# Redesigning a nanobody against CutA, swap by swap

The target is the divalent-cation tolerance protein CutA from Hyphomonadaceae: MTELLLIRVNCPTQELAYRLAEATVDGRLAACANIEGPIRTIYRWEGKLARDEEYVLWLKATEELWPDLETLIIALHPADTPAILAFPIANAPEKFAKWVKGEVSVS

The starting nanobody, numbered sequentially along its chain, is: QLQLVESGGGLVQAGGSMRLSCAASGFTDDQPVGWHRQAPGKQRELVAKIKGTKTSYDDSVKGRFTISRDNTKNTVYLQMNSLKVEDTAVYYCAALDLYEGRYRVYWGQGTQVTVSS

Modelled complex:
């Protein structure tokens, strides 16, 4: 385990994805951000099938800063329960892992 | 810089009540504030949050815990009723604020809550 996280956030708009990307990277909670979209989203809501278009924000970050990242994203995201997933990065080249750790804050 | 200080923790009997306070050097009405907790061997988890008048709660505490804000005292509260042993944890207050044009998350030092059966 590299102590690195790859974090995926569903965003209802491209504007939100950019806002979160800038806030997390500028705040040194993530080393970089990638934005994808639009994507098609399908889910059940109040017993019915719902369909939306969304954007995906990907962040490279560290396990240490997860509480800070979760807090910031939840605070700025309009949903009550935003779709945020953190994936542990099993392997990464050493130089890349060092770069990620060096770009984020030490608490 | 925003400074946060939690207080109000301690030992309480199951079924009891307790009120935690998060005093800040300054809150605005729109500022997002949350209460988190971390039990031994577990990850820190969001318990309740408030932004303006909007509140939300983790399902495990809904109906038992209430988050509120007193603007005259720059303080956010967590009222905890019907406490269970499972609620035993260190409780942390967190706030999002702008510092020099950038968002930063500020944490308090935590206050221990221990619920005995």
């Amino acid at each position: 385990m590299t102590e690195l996280l790859l974090i995926r956030v569903n965003c209802p708009t491209q504007e939100l994805a950019y806002r979160l990307a800038e806030a997390t990277v500028d705040g040194r909670l993530a080393a970089c951000a990638n934005i994808e979209g639009p994507i098609r989203t399908i889910y059940r809501w109040e017993g019915k099938l719902a369909r939306d278009e969304e954007y995906v924000l990907w962040l490279k970050a560290t396990e240490e800063l997860w509480p800070d990242l979760e807090t910031l994203i939840i605070a700025l995201h309009p949903a009550d329960t935003p779709a945020i997933l953190a994936f542990p990065i099993a392997n990464a080249p050493e130089k890349f892992a060092k770069w990620v750790k060096g770009e984020v804050s030490v608490s | 810089q925003l400074q946060l200080v939690e207080s109000g923790g301690g030992l309480v009997q199951a079924g009891g009540s307790m009120r935690l306070s998060c005093a800040a050097s300054g809150f605005t009405d729109d500022q997002p504030v949350g209460w988190h907790r971390q039990a031994p061997g577990k990850q820190r988890e969001l318990v309740a949050k408030i932004k303006g008048t909007k509140t939300s709660y983790d399902d495990s505490v809904k109906g038992r815990f209430t988050i509120s804000r007193d603007n005259t005292k720059n303080t956010v509260y967590l009222q905890m009723n019907s406490l269970k042993v499972e609620d035993t944890a260190v409780y942390y207050c967190a706030a999002l604020d702008l510092y020099e044009g950038r968002y930063r998350v500020y944490w308090g030092q935590g206050t221990q809550v221990t619920v005995s059966s």

Every structure here is modeled, and every effect on binding is an estimate that no experiment has tested.

## 1. What do isoleucine in place of Leu96 and arginine in place of Tyr99 do to the nanobody?

They are predicted to diminish binding sharply, so the starting design remains the template, the best design so far. In the nanobody's CDR3 loop, Leu96 rests on a hydrophobic helix surface formed by CutA's Leu72, Ala75 and Leu76, while Tyr99 makes no lasting contact. The mutant cannot be placed reliably on the target, leaving it unclear which swap is responsible.

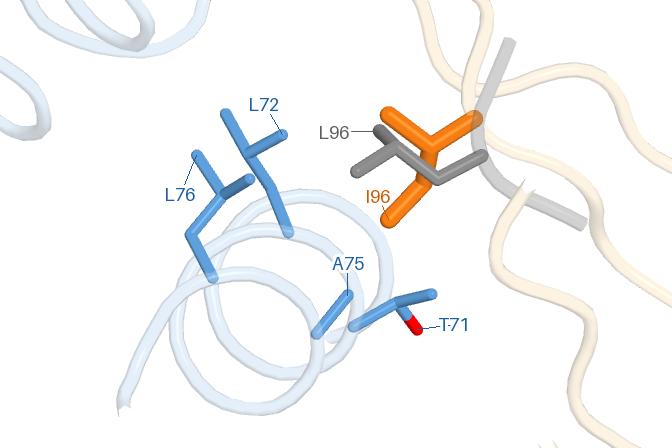
Isoleucine (orange) in place of Leu96 (gray), with CutA's Thr71, Leu72, Ala75 and Leu76 in blue. Throughout, dashed lines are the polar contacts of just the one model drawn; the text counts only contacts that most of the models share.

## 2. What about tyrosine in place of Arg102 and arginine in place of Tyr103?

This mutant badly underperforms in silico. In the template's CDR3, Arg102 forms a salt bridge with CutA's Asp26, while Tyr103 hydrogen-bonds to CutA's Arg19 and touches its Leu76. Exchanging them leaves no convincing bound structure, perhaps partly because it brings a positive charge toward the target's arginine.

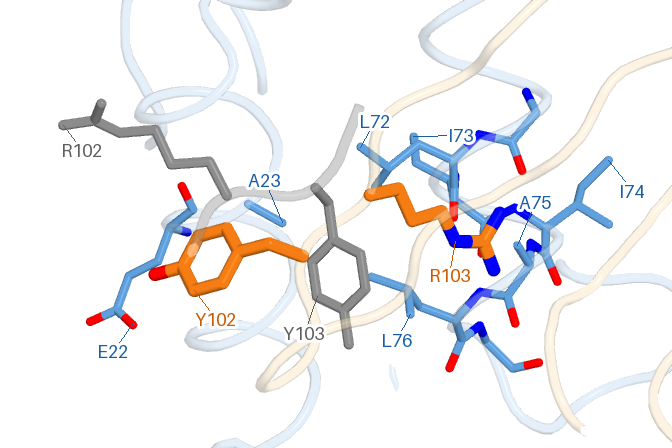
Tyrosine in place of Arg102 and arginine in place of Tyr103, overlaid on the template's pose near CutA's Ala23, Leu72 and Leu76.

## 3. How do tryptophan in place of Pro32 and glutamate in place of Ser56 fare?

The pair is predicted to boost binding, and both swaps enter the template. In CDR1, Pro32 touches only CutA's Ala75, whereas the broad tryptophan ring also reaches its Thr71. In CDR2, Ser56 has no steady partner, and the glutamate meets CutA's Asp80, putting two negative charges together. The extra helix coverage therefore seems the likelier benefit, though neither swap is tested alone.

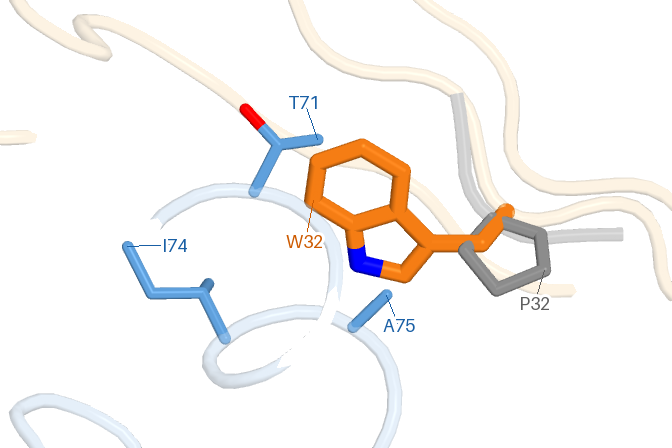
Tryptophan in place of Pro32, beside CutA's Thr71, Ile74 and Ala75.

## 4. What follows from proline in place of Trp32 and asparagine in place of Glu56?

The mutant underperforms in silico and is dropped. Proline keeps the contact with CutA's Ala75 but loses its Thr71, and the neutral asparagine only grazes the target's Asp80. Removing the charge conflict apparently cannot make up for the lost contact area.

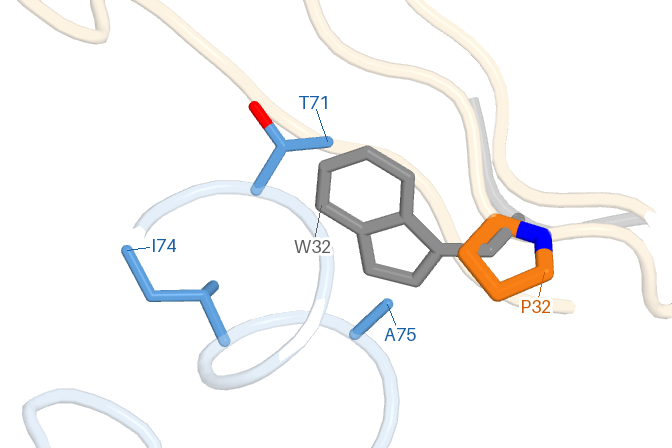
Proline in place of Trp32, with CutA's Thr71, Ile74 and Ala75.

## 5. What happens with lysine in place of Trp32 and isoleucine in place of Arg102?

Predicted binding diminishes steeply, and no dependable complex emerges. Lysine puts a flexible, charged chain where a ring covers CutA's Thr71 and Ala75. Isoleucine cannot reproduce the arginine's salt bridge to CutA's Asp26 or its hydrogen bond to that residue's backbone. Either loss could matter, and the template stays.

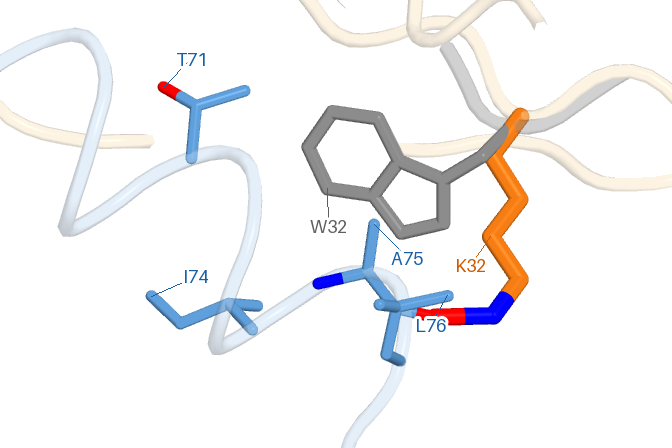
Lysine in place of Trp32, near CutA's Thr71 and Ala75.

## 6. What does isoleucine in place of Leu96 do alone?

It outperforms the template in silico and is carried forward. Isoleucine, which branches closer to the backbone, still meets CutA's Leu72 and Ala75 but no longer its Leu76, so the contacts do not explain the gain. The result casts suspicion on Arg99 in the first mutant, although the template has changed since then.

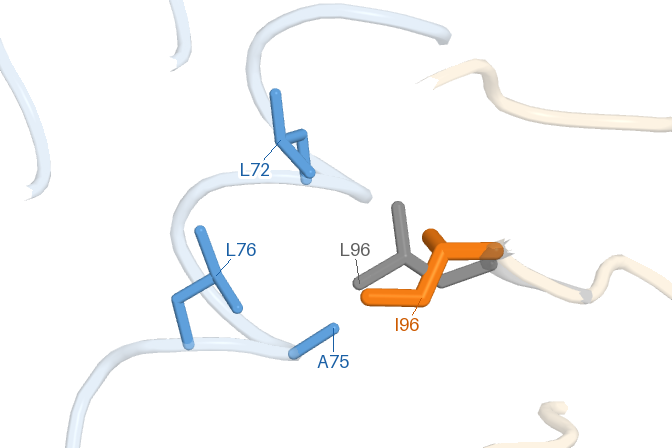
Isoleucine in place of Leu96, beside CutA's Leu72, Ala75 and Leu76.

## 7. How about tyrosine in place of Arg102 and asparagine in place of Val105?

Together they are predicted to diminish binding greatly, and neither is kept. Val105, in CDR3, nestles against CutA's Asp68, Thr71 and Leu72, where a polar amide may be costly to bury. Tyrosine also lacks the charge to pair with CutA's Asp26. With no trustworthy pose for the mutant, both explanations are tentative.

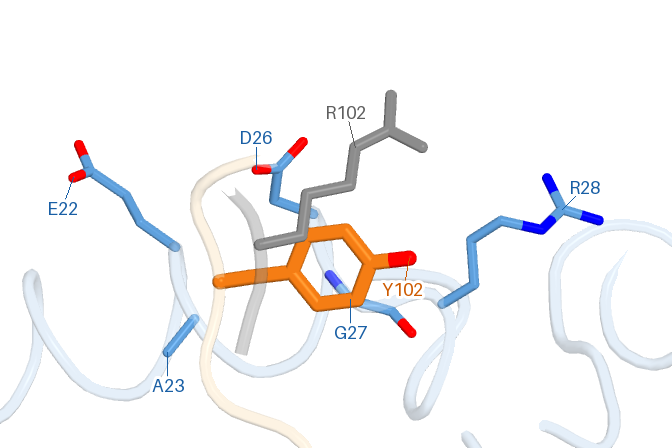
Tyrosine in place of Arg102, overlaid on the template's pose near CutA's Asp26 and Gly27.

## 8. What comes of proline in place of Ile96 and phenylalanine in place of Val105?

The mutant underperforms by a wide margin in silico, finding no clear position on the target. The template's isoleucine and valine both lean on CutA's Leu72, and both stay. Proline may distort the CDR3 backbone, and phenylalanine may be too bulky for the space valine fills.

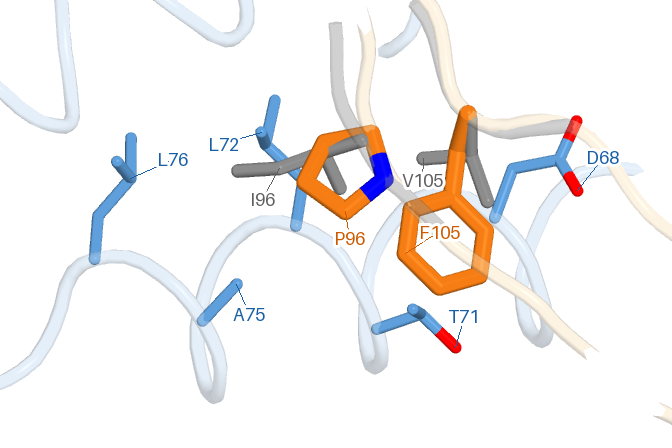
Proline in place of Ile96 and phenylalanine in place of Val105, overlaid on the template's pose by CutA's Asp68, Leu72 and Ala75.

## 9. Where do phenylalanine in place of Trp32 and aspartate in place of Arg102 lead?

Binding is predicted to diminish, so the template stands. Phenylalanine stays on CutA's Ala75 and trades its Thr71 for Ile74. Aspartate turns the salt bridge with CutA's Asp26 into a meeting of like charges, a plausible penalty. New contacts from the nanobody's Arg44, Lys51 and Trp107 do not make up the difference.

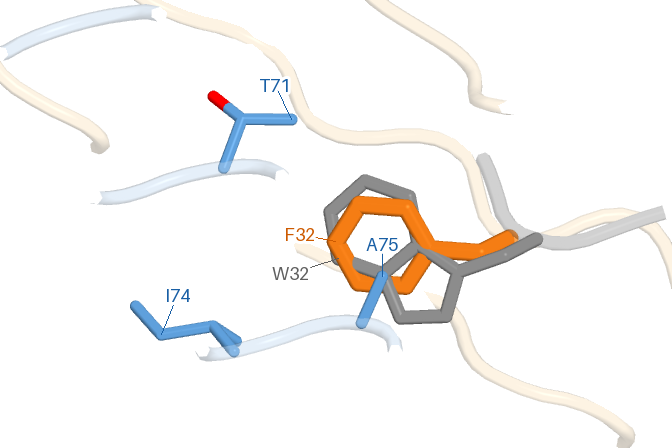
Phenylalanine in place of Trp32, with CutA's Thr71, Ile74 and Ala75.

## 10. What do leucine in place of Asp29 and tyrosine in place of Trp32 change?

These CDR1 swaps are predicted to boost binding, and both join the template. Tyrosine covers CutA's Ile74 as well as the Thr71 and Ala75 that tryptophan reaches. The nanobody's Lys51 gains hydrogen bonds to the backbone of CutA's Ile74 and His77 and touches its Ala75, while framework Leu46 loses contact. A smaller ring may seat better on the helix. Position 29 has no steady contact before or after, so its contribution is unknown.

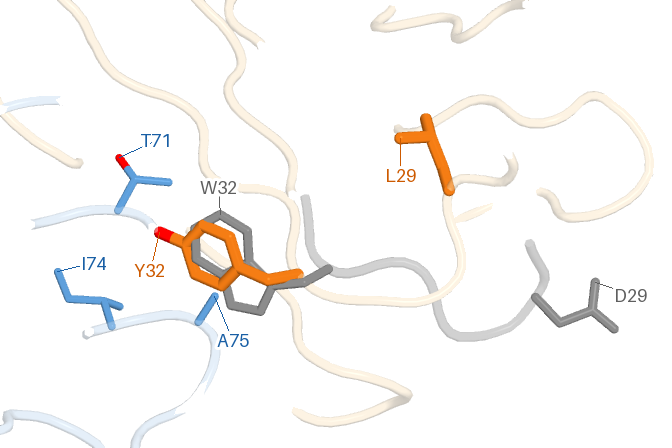
Tyrosine in place of Trp32 and leucine in place of Asp29, with CutA's Thr71, Ile74 and Ala75.

## 11. How do leucine in place of Tyr103 and lysine in place of Val105 compare?

They underperform severely in silico, yield no credible complex and are discarded. Tyr103 spans CutA's Ala23, Leu72 and Leu76 and hydrogen-bonds to its Arg19, a bond that leucine's side chain cannot make. Lysine brings length and charge to valine's spot on the helix. Both swaps could disturb the packing around the target's Leu72.

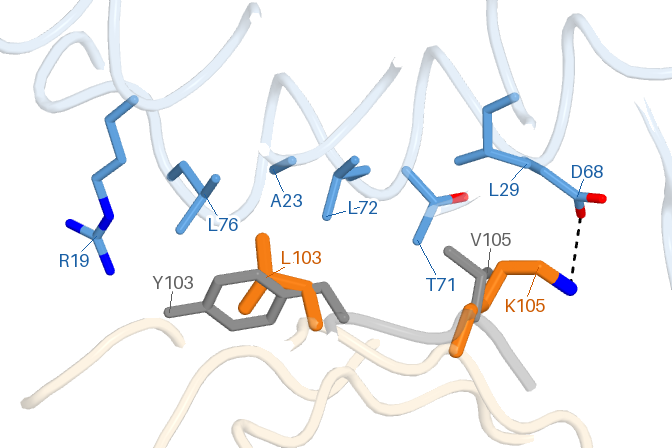
Leucine in place of Tyr103 and lysine in place of Val105, near CutA's Arg19, Asp68 and Leu72.

## 12. What about lysine in place of Glu56 and tyrosine in place of Val105?

This pair is predicted to diminish binding drastically and is set aside. Lysine still touches CutA's Asp80, now without the repulsion. Tyrosine keeps the target's Asp68 but leaves its Thr71 and Leu72 for its Leu29. The nanobody's Arg102 and Tyr103 also lose some packing, suggesting that the large ring pushes CDR3 out of position.

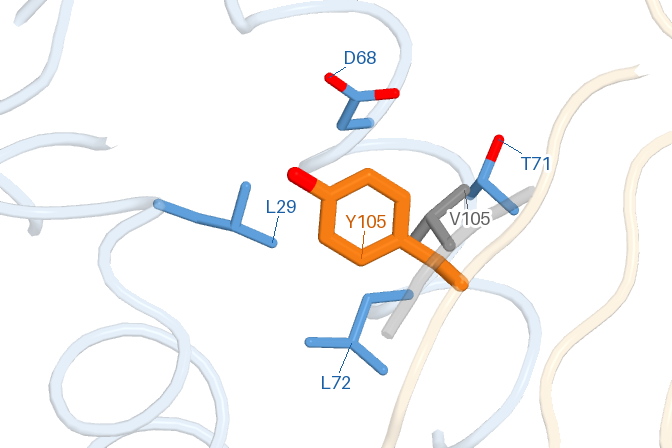
Tyrosine in place of Val105, among CutA's Leu29, Asp68, Thr71 and Leu72.

## 13. What happens with valine in place of Lys49 and arginine in place of Val105?

The mutant underperforms in silico and is not kept. It docks differently, with Arg105 leaving valine's site to hydrogen-bond to the backbone of CutA's Ile74, His77 and Ala79. In CDR2, Lys49 touches CutA's Ile74 and bonds to the backbone of its Asp80, whereas Val49 meets only the target's Ala75. The new bonds seem a poor substitute for the original arrangement.

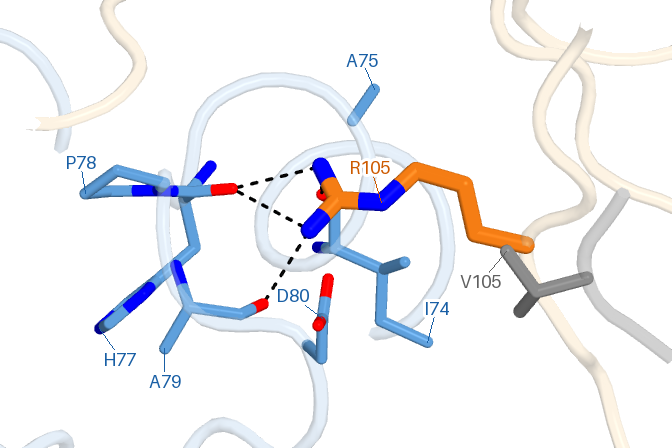
Arginine in place of Val105, with the template overlaid on the new pose near CutA's Ile74, His77 and Ala79.

## 14. What does isoleucine in place of Tyr103 do?

This single swap is predicted to diminish binding, so tyrosine stays. Isoleucine retains CutA's Leu76 but loses its Ala23, its Leu72 and the hydrogen bond to its Arg19. The nanobody's Ile96 also slips off that same Leu72. Hydrophobicity alone seems insufficient here, where tyrosine offers both reach and a polar tip.

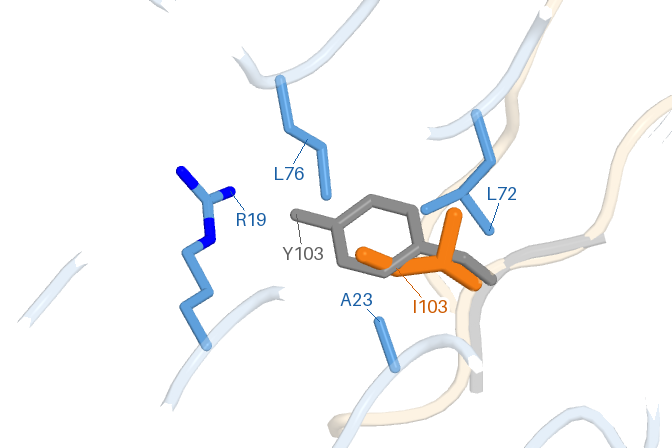
Isoleucine in place of Tyr103, with CutA's Arg19, Ala23, Leu72 and Leu76.

## 15. How does phenylalanine in place of Tyr32 fare?

It roughly matches the template in silico, and tyrosine is retained. Both rings cover CutA's Thr71, Ile74 and Ala75, and the nanobody's Leu46 regains its contact with that isoleucine. Since the side chains differ only by a hydroxyl, the ring probably does the work.

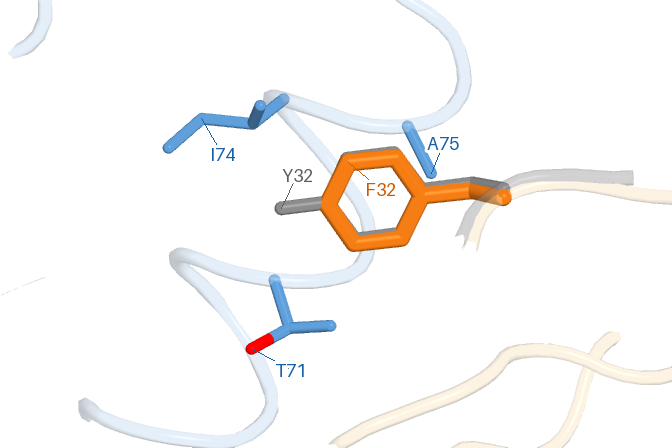
Phenylalanine in place of Tyr32, against CutA's Thr71, Ile74 and Ala75.

## 16. What comes of histidine in place of Glu56 and tyrosine in place of Arg102?

Predicted binding is essentially unchanged, and the template stays. Histidine meets CutA's Asp80 without a negative charge, while the nanobody's Lys49 gains packing there and its Lys54 loses a salt bridge. Tyrosine rests on CutA's Asp26 without arginine's charge pairing. That pairing may be dispensable, or relief at position 56 may mask its loss. Tyr102 thus need not be the main problem in the second and seventh mutants.

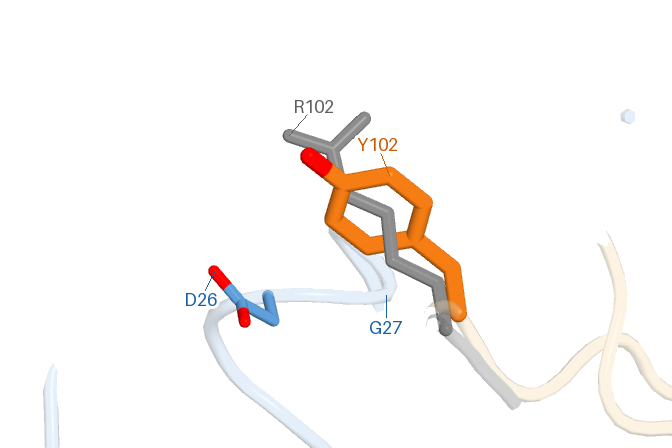
Tyrosine in place of Arg102, beside CutA's Asp26 and Gly27.

## 17. Where do leucine in place of Gln31 and serine in place of Glu56 lead?

The mutant outperforms in silico and becomes the template. Serine, the original residue, offers CutA's Asp80 a hydrogen bond instead of a like charge, and the nanobody's Lys49 takes over from Lys54 as that aspartate's salt-bridge partner. This is a plausible source of the gain. Position 31 in CDR1 has no steady contact either way, but an indirect effect remains possible.

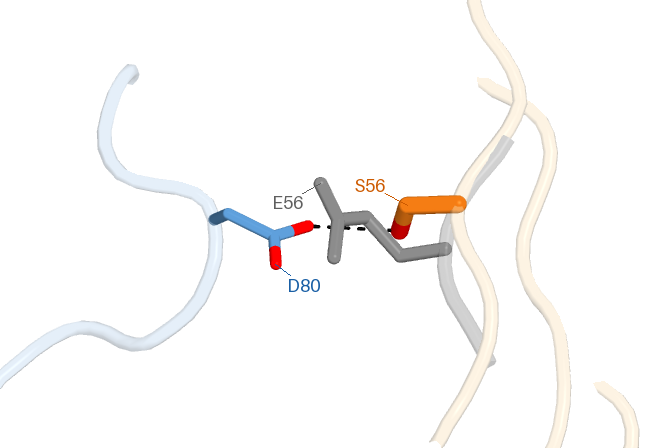
Serine in place of Glu56, next to CutA's Asp80.

## 18. What follows from glycine in place of Lys49 and tyrosine in place of Ser56?

These swaps are predicted to diminish binding and are dropped. Glycine gives up lysine's salt bridge to CutA's Asp80 and the hydrogen bond to its backbone. Tyrosine lies against that aspartate without serine's hydrogen bond. This acidic loop appears to favor polar partners over simple packing.

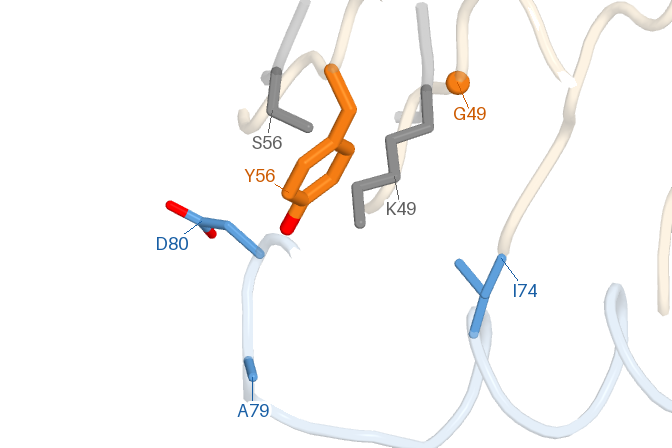
Glycine in place of Lys49 and tyrosine in place of Ser56, near CutA's Ile74, Ala79 and Asp80.

## What CutA asks of a binder

The best design is mutant 17: QLQLVESGGGLVQAGGSMRLSCAASGFTLDLYVGWHRQAPGKQRELVAKIKGTKTSYDDSVKGRFTISRDNTKNTVYLQMNSLKVEDTAVYYCAAIDLYEGRYRVYWGQGTQVTVSS

It far outperforms the starting nanobody in silico, with a confidently modeled interface. It carries leucine in place of both Asp29 and Gln31, tyrosine in place of Pro32 and isoleucine in place of Leu96.

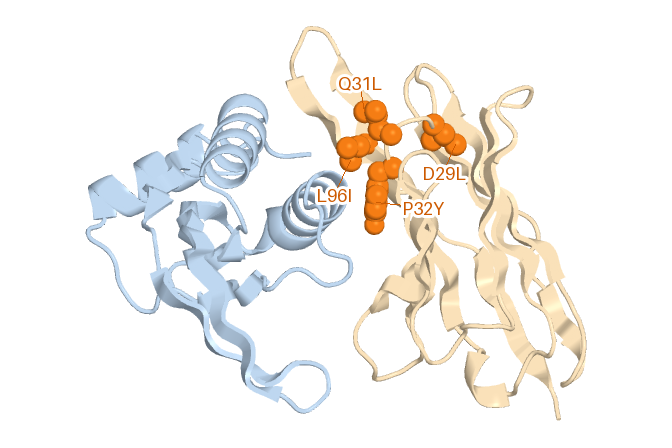
The final complex, with CutA pale blue, the nanobody pale orange and the side chains that differ from the start as orange spheres.

The predictions favor close coverage of the CutA helix running from Pro67 to Leu76. On the nanobody, that means an aromatic ring at 32, either tyrosine or phenylalanine, with isoleucine at 96 and a compact valine at 105. Tyrosine is preferred at 103, where it combines hydrophobic packing with a hydrogen bond to CutA's Arg19. The nanobody's Leu46, Lys51 and Trp107 also contact this helix, though none is varied.

Around that core, the models favor complementary partners for the target's acids: the nanobody's Lys49 and Ser56 for CutA's Asp80, and arginine, or possibly tyrosine, at 102 for CutA's Asp26. They argue against negative charges at nanobody positions 56 and 102, losing the ring at 32 or 103, and bulky or polar residues at 105. Most of these warnings come from paired swaps, so they are less certain than the single-swap results for Tyr32, Ile96 and Tyr103.